# Fitting a minibinder to a bacterial PTS EIIA protein

The starting design is a 71-residue minibinder that rests its first and third helices against a largely helical face of its target, a bacterial PTS EIIA type-2 domain-containing protein.

Target sequence: MILTQILNPSCIKVPLEGKDKESVITELVDLLNGAGLLLDREVVLEAILSREQTRSTGIGSGIAIPHGKCKGVKDLVMAIGIAAEPIDFQSIDGKPIKVVVLLASPQDRTGPHIQALARISRLMLDEKFKEKLADSNSPQEVYNYVSEKENE

Starting design: RKKEMKEIIEEFELLKDVAKKYNKRVAEQFKKPIELLKKYADSDDSEEVLEANSDFLEYLIIAALIAAALQ

Binder helix 1 follows the target from G111 to L125, with the binder's E11 forming salt bridges to target R119 and R122. On helix 3, binder E58 pairs with target R51 and hydrogen-bonds to target H67. All structures and outcomes here come from computation, not from an assay. Mutations always refer to the binder, and each candidate is built on the incumbent, the best design so far.

## 1. L15->M

Q: Does L15->M bring about stronger predicted binding than the incumbent's?

A: No; predicted binding roughly matches, and the incumbent stays. Methionine, similarly sized and hydrophobic, meets target A118 and R122 just as leucine does.

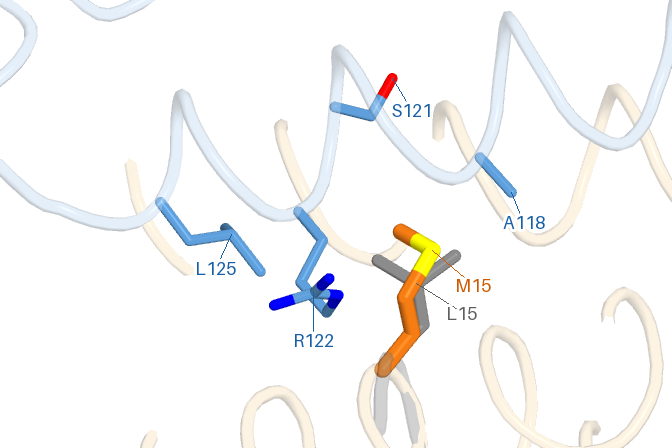
L15->M beside target A118, S121, R122 and L125, with the old side chain gray, the new one orange and target residues blue. Throughout, dashed lines are the polar contacts of just the one model drawn; the text goes by what most predictions agree on, which may be fewer bonds.

## 2. L15->M/E58->T

Q: Is the L15->M/E58->T variant predicted to bind less well than the incumbent?

A: Yes, far weaker binding is predicted, with no reliable placement on the target. Since L15->M alone is neutral, suspicion falls on E58->T. Short, uncharged threonine probably cannot replace glutamate's links to target R51 and H67.

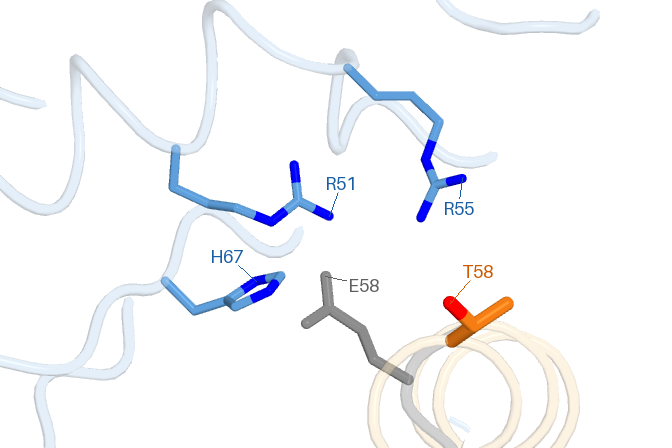
E58->T, overlaid on the earlier design's pose, near target R51, R55 and H67.

## 3. S54->L

Q: Is the S54->L variant predicted to hold the target more tightly?

A: Seemingly yes, and it becomes the incumbent. Serine only grazes target T110 and I114, whereas leucine settles against both, plausibly filling a hydrophobic gap. Nearby on helix 3, binder E47 gains a hydrogen bond to the target's T110 backbone, while binder L57 eases off target I114.

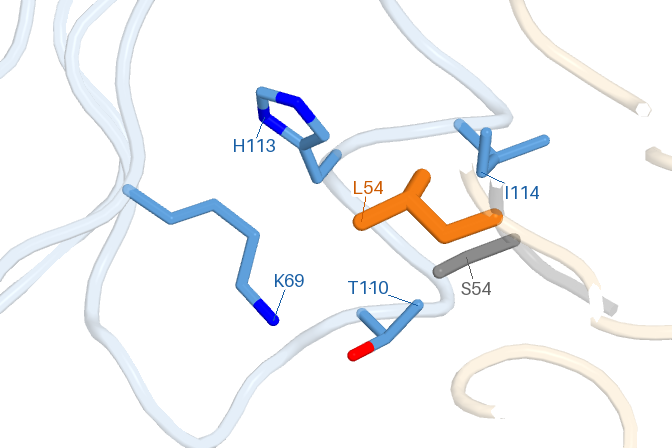
S54->L among target K69, T110, H113 and I114.

## 4. L15->I/L50->F

Q: What is the computed verdict on L15->I/L50->F?

A: Strongly detrimental, so both leucines stay. Binder L15 ordinarily meets target A118 and R122, and binder L50 meets target T110. Isoleucine's branching or phenylalanine's bulk might fit poorly, but without a trustworthy complex, contacts cannot settle the cause.

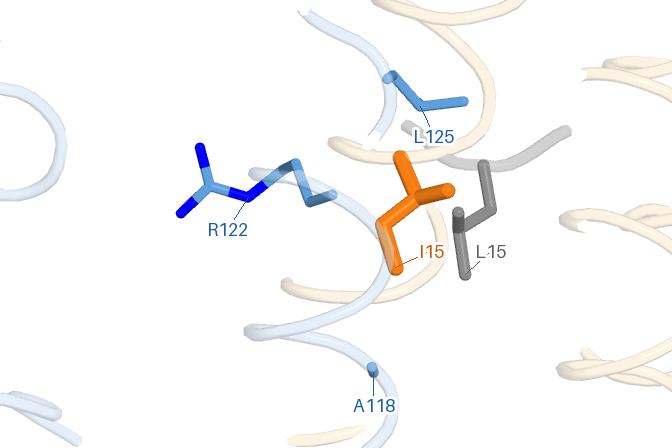
L15->I beside target A118, R122 and L125.

## 5. L15->K/Y59->W

Q: Is this binder improved by L15->K/Y59->W?

A: It appears not; predicted binding worsens greatly and the binder's placement becomes uncertain. Lysine may be repelled by target R122, which leucine contacts. However, tryptophan also enlarges a residue that only brushes target R55, so either could be responsible.

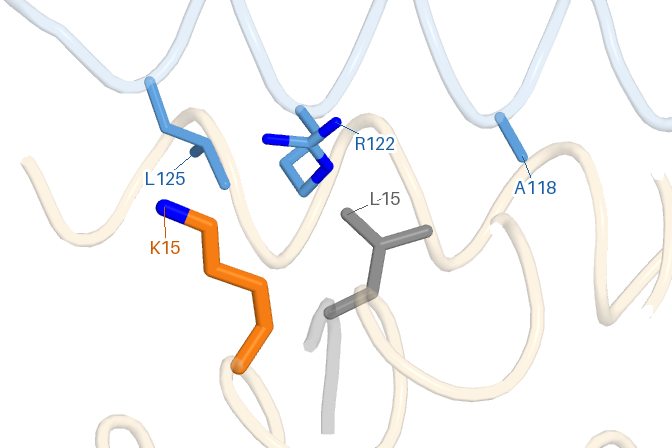
L15->K, overlaid on the earlier design's pose, near target A118, R122 and L125.

## 6. L14->I/L57->F

Q: Does L14->I/L57->F bring about stronger modelled binding?

A: No; modelled binding is about level, and neither mutation is kept. Isoleucine preserves leucine's contact with target R122, and phenylalanine leans on target I114, which binder L57 only skims. Gains and losses elsewhere may cancel out.

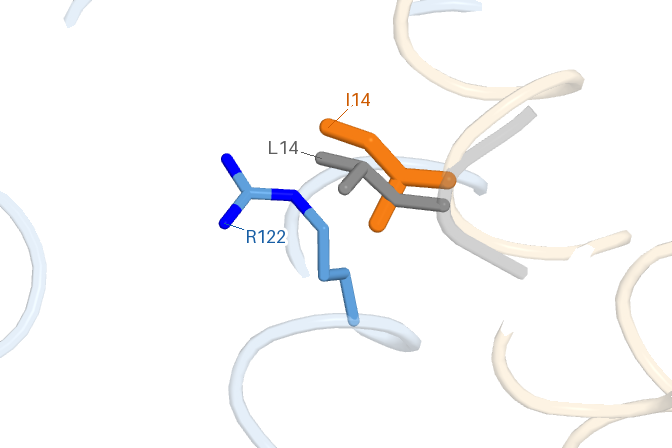
L14->I next to target R122.

## 7. I8->H

Q: Is weaker binding expected from I8->H?

A: Yes, much weaker binding is expected, and no dependable complex emerges. Isoleucine, on helix 1, lies against target G111 and Q115. Glycine leaves the target's backbone exposed, and histidine's rigid, polar ring probably suits that close approach poorly.

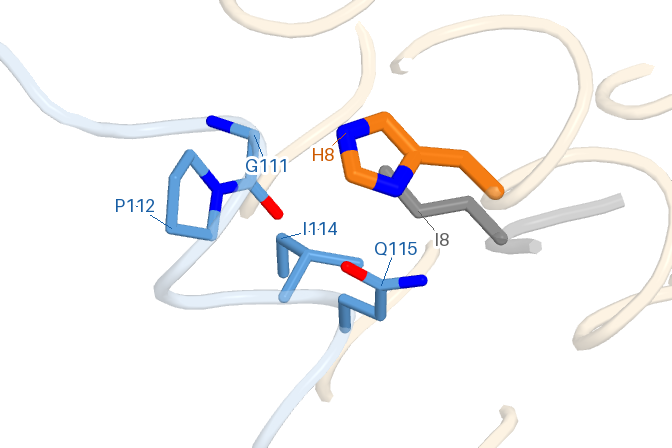
I8->H near target G111, P112, I114 and Q115.

## 8. E4->I

Q: Is the E4->I variant expected to hold on more tightly?

A: Seemingly not; its predicted grip stays similar, so glutamate remains. Isoleucine keeps the contacts with target G111 and P112 and adds Q115, suggesting that extra contact near the start of helix 1 matters little.

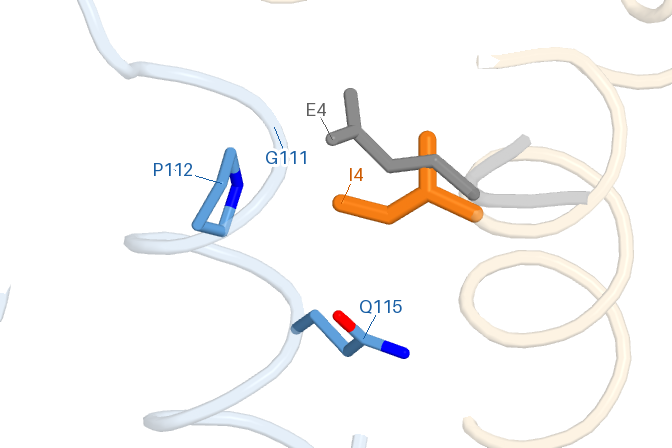
E4->I beside target G111, P112 and Q115.

## 9. F12->L/L14->F

Q: What is the predicted verdict on F12->L/L14->F?

A: Beneficial, and both carry forward. Binder position 12 gives up target I114 and A118, while position 14 now spans target L125 as well as R122. Binder L65 also reaches target M124. Broader hydrophobic coverage may explain the gain, though neither mutation is tested alone.

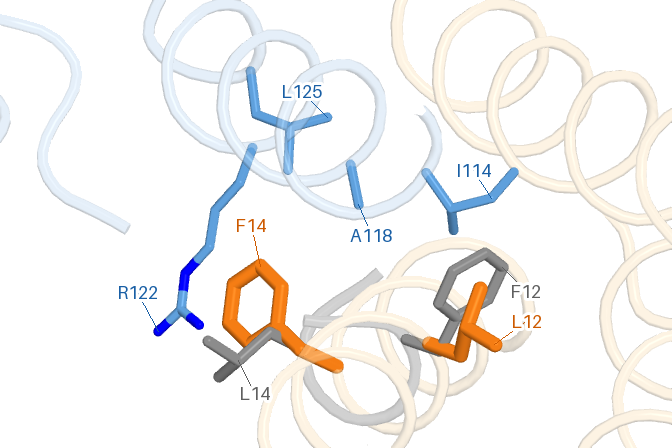
F12->L/L14->F with target I114, A118, R122 and L125.

## 10. E7->L/F14->Y

Q: Is this binder improved by E7->L/F14->Y?

A: It appears not; computed binding worsens. Leucine touches target Q115 but cannot make glutamate's hydrogen bonds to that residue and the target's M1 backbone. The more polar tyrosine retains target R122 but loses L125. Either loss could matter.

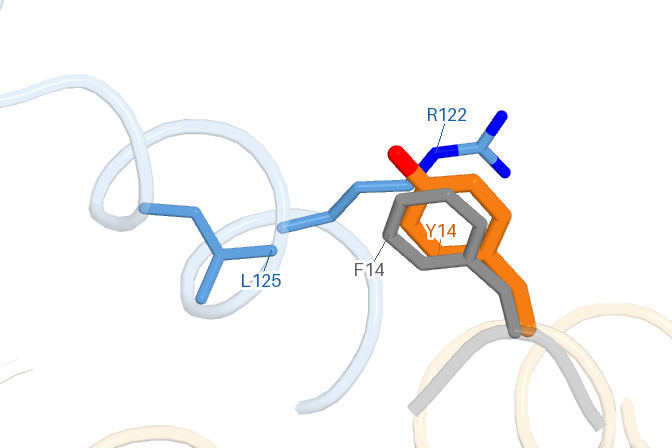
F14->Y beside target R122 and L125.

## 11. L15->F

Q: Does L15->F bring about stronger predicted binding than the incumbent's?

A: Yes, stronger binding is predicted, and this candidate takes over. The incumbent's leucine rests only on target A118; phenylalanine covers S121 and R122 too. Its broad ring seems to fill this surface in a way that methionine, earlier, does not.

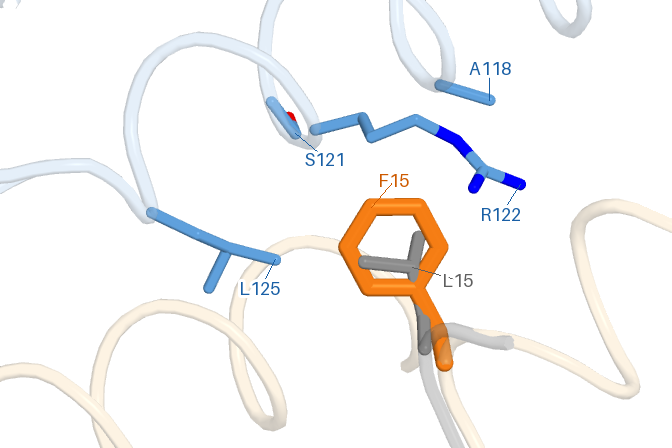
L15->F among target A118, S121, R122 and L125.

## 12. L12->F/I62->Q

Q: Would the L12->F/I62->Q variant be expected to bind less well?

A: No; better binding is predicted, and both mutations are kept. The restored phenylalanine reaches target I114, where leucine has no consistent partner. On helix 3, glutamine preserves isoleucine's contact with target I59, and its amide adds a hydrogen bond to target R55. Either or both may help.

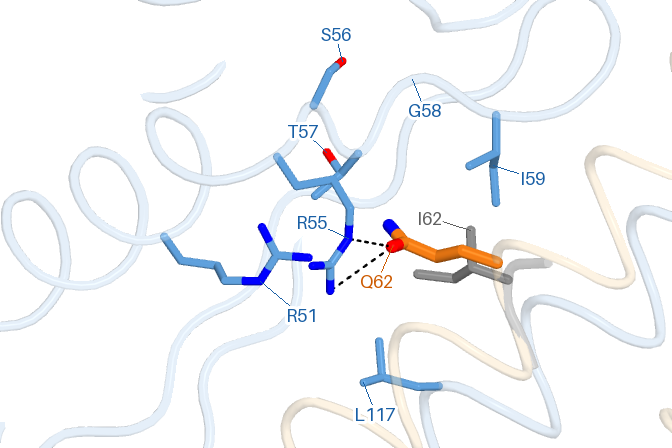
I62->Q with surrounding target residues, including R51, R55, I59 and L117.

## 13. E7->D

Q: Is the E7->D variant predicted to hold on more tightly?

A: Seemingly not; its modelled grip stays similar, and the incumbent stands. The shorter aspartate loses the hydrogen bonds to target M1 and Q115, scarcely reaching the latter. Those bonds therefore seem dispensable.

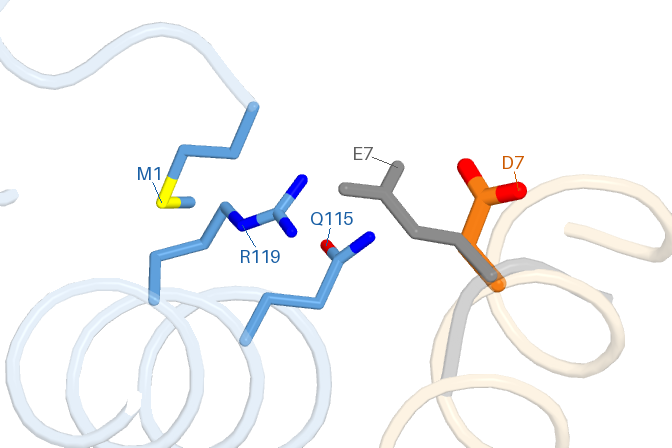
E7->D near target M1, Q115 and R119.

## 14. E7->Q/I66->W

Q: What is the computed verdict on E7->Q/I66->W?

A: Neutral, so neither is adopted. Glutamine keeps the hydrogen bond to target Q115 but not M1. Tryptophan meets target I92 as isoleucine does, its extra bulk finding no new partner.

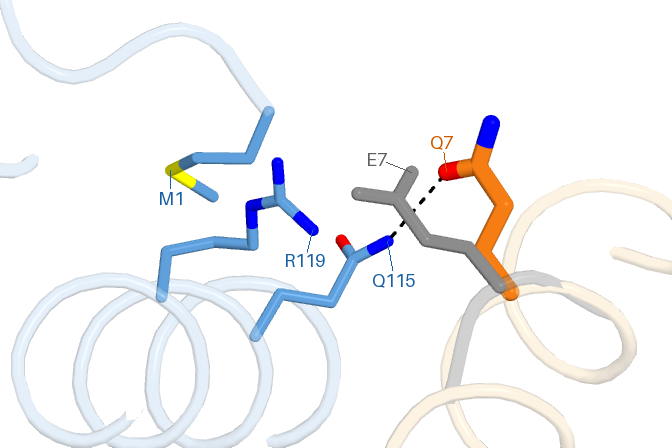
E7->Q near target M1, Q115 and R119.

## 15. E4->T/A64->L

Q: Is this binder improved by E4->T/A64->L?

A: It appears not; predicted binding hardly changes, and the incumbent remains. Threonine touches target G111 as glutamate does. Unlike alanine, leucine reaches target L125, but binder F14 loses that contact, so coverage may simply be redistributed.

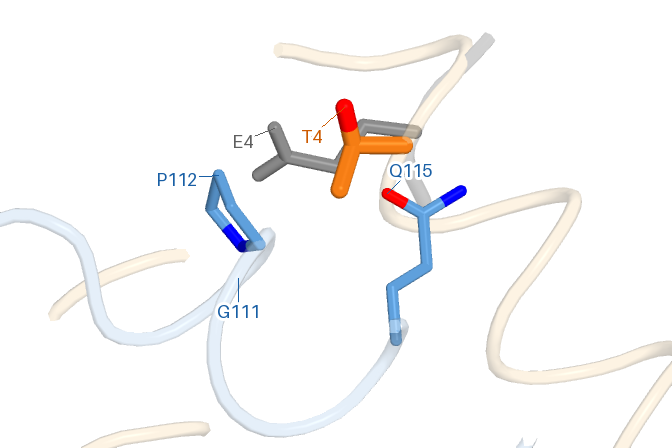
E4->T beside target G111, P112 and Q115.

## 16. I66->V

Q: Does I66->V bring about stronger modelled binding?

A: No; modelled binding about matches the incumbent's, so isoleucine stays. The smaller valine still meets target I92, suggesting that size matters little at this end of helix 3.

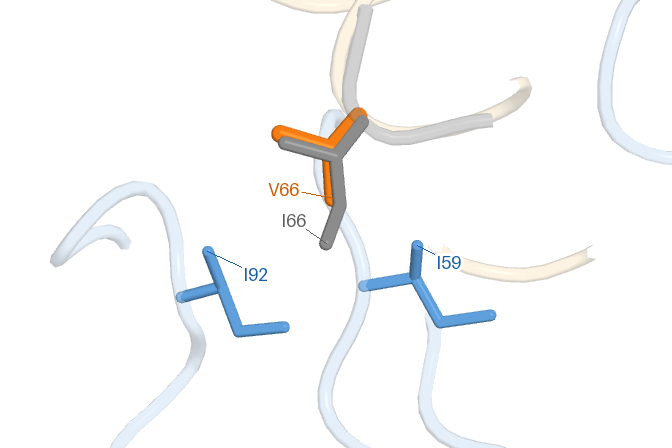
I66->V near target I59 and I92.

## What this target wants

The best design is candidate 12, predicted to bind far better than the start. It carries L14->F/L15->F/S54->L/I62->Q, with position 12 back at phenylalanine.

Final design: RKKEMKEIIEEFEFFKDVAKKYNKRVAEQFKKPIELLKKYADSDDSEEVLEANLDFLEYLIQAALIAAALQ

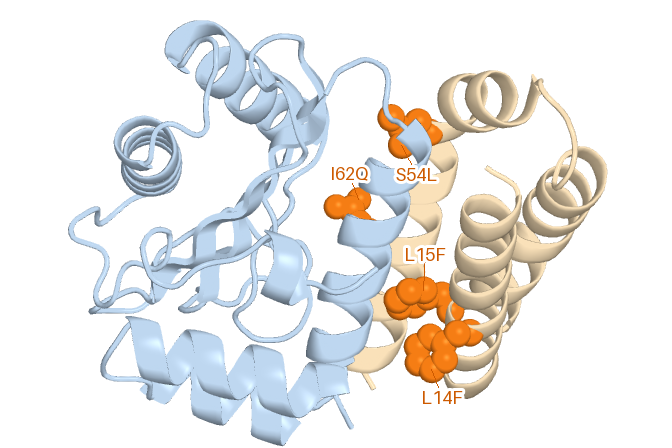
The final complex, with the target pale blue, the binder pale orange and side chains that differ from the start as orange spheres.

The predictions favor hydrophobic coverage of the target helix from T110 to L125. The clearest evidence is for binder L54 against target T110 and I114, and binder F15 across target A118, S121 and R122. Binder F12 and F14 fit this pattern, though each appears in an improvement only alongside another mutation.

They also favor keeping binder I8 against target G111, and polar partners for the target's arginines: binder E58 for R51 and, less certainly, binder Q62 for R55. Binder E11 keeps its salt bridges in the final design but is never varied.

Binder positions 4 and 66 tolerate the replacements tried, as position 7 does polar ones, without predicted gain. The predictions argue against histidine at binder position 8, a short neutral residue at 58 and, more tentatively, positive charge or branching near the backbone at 15.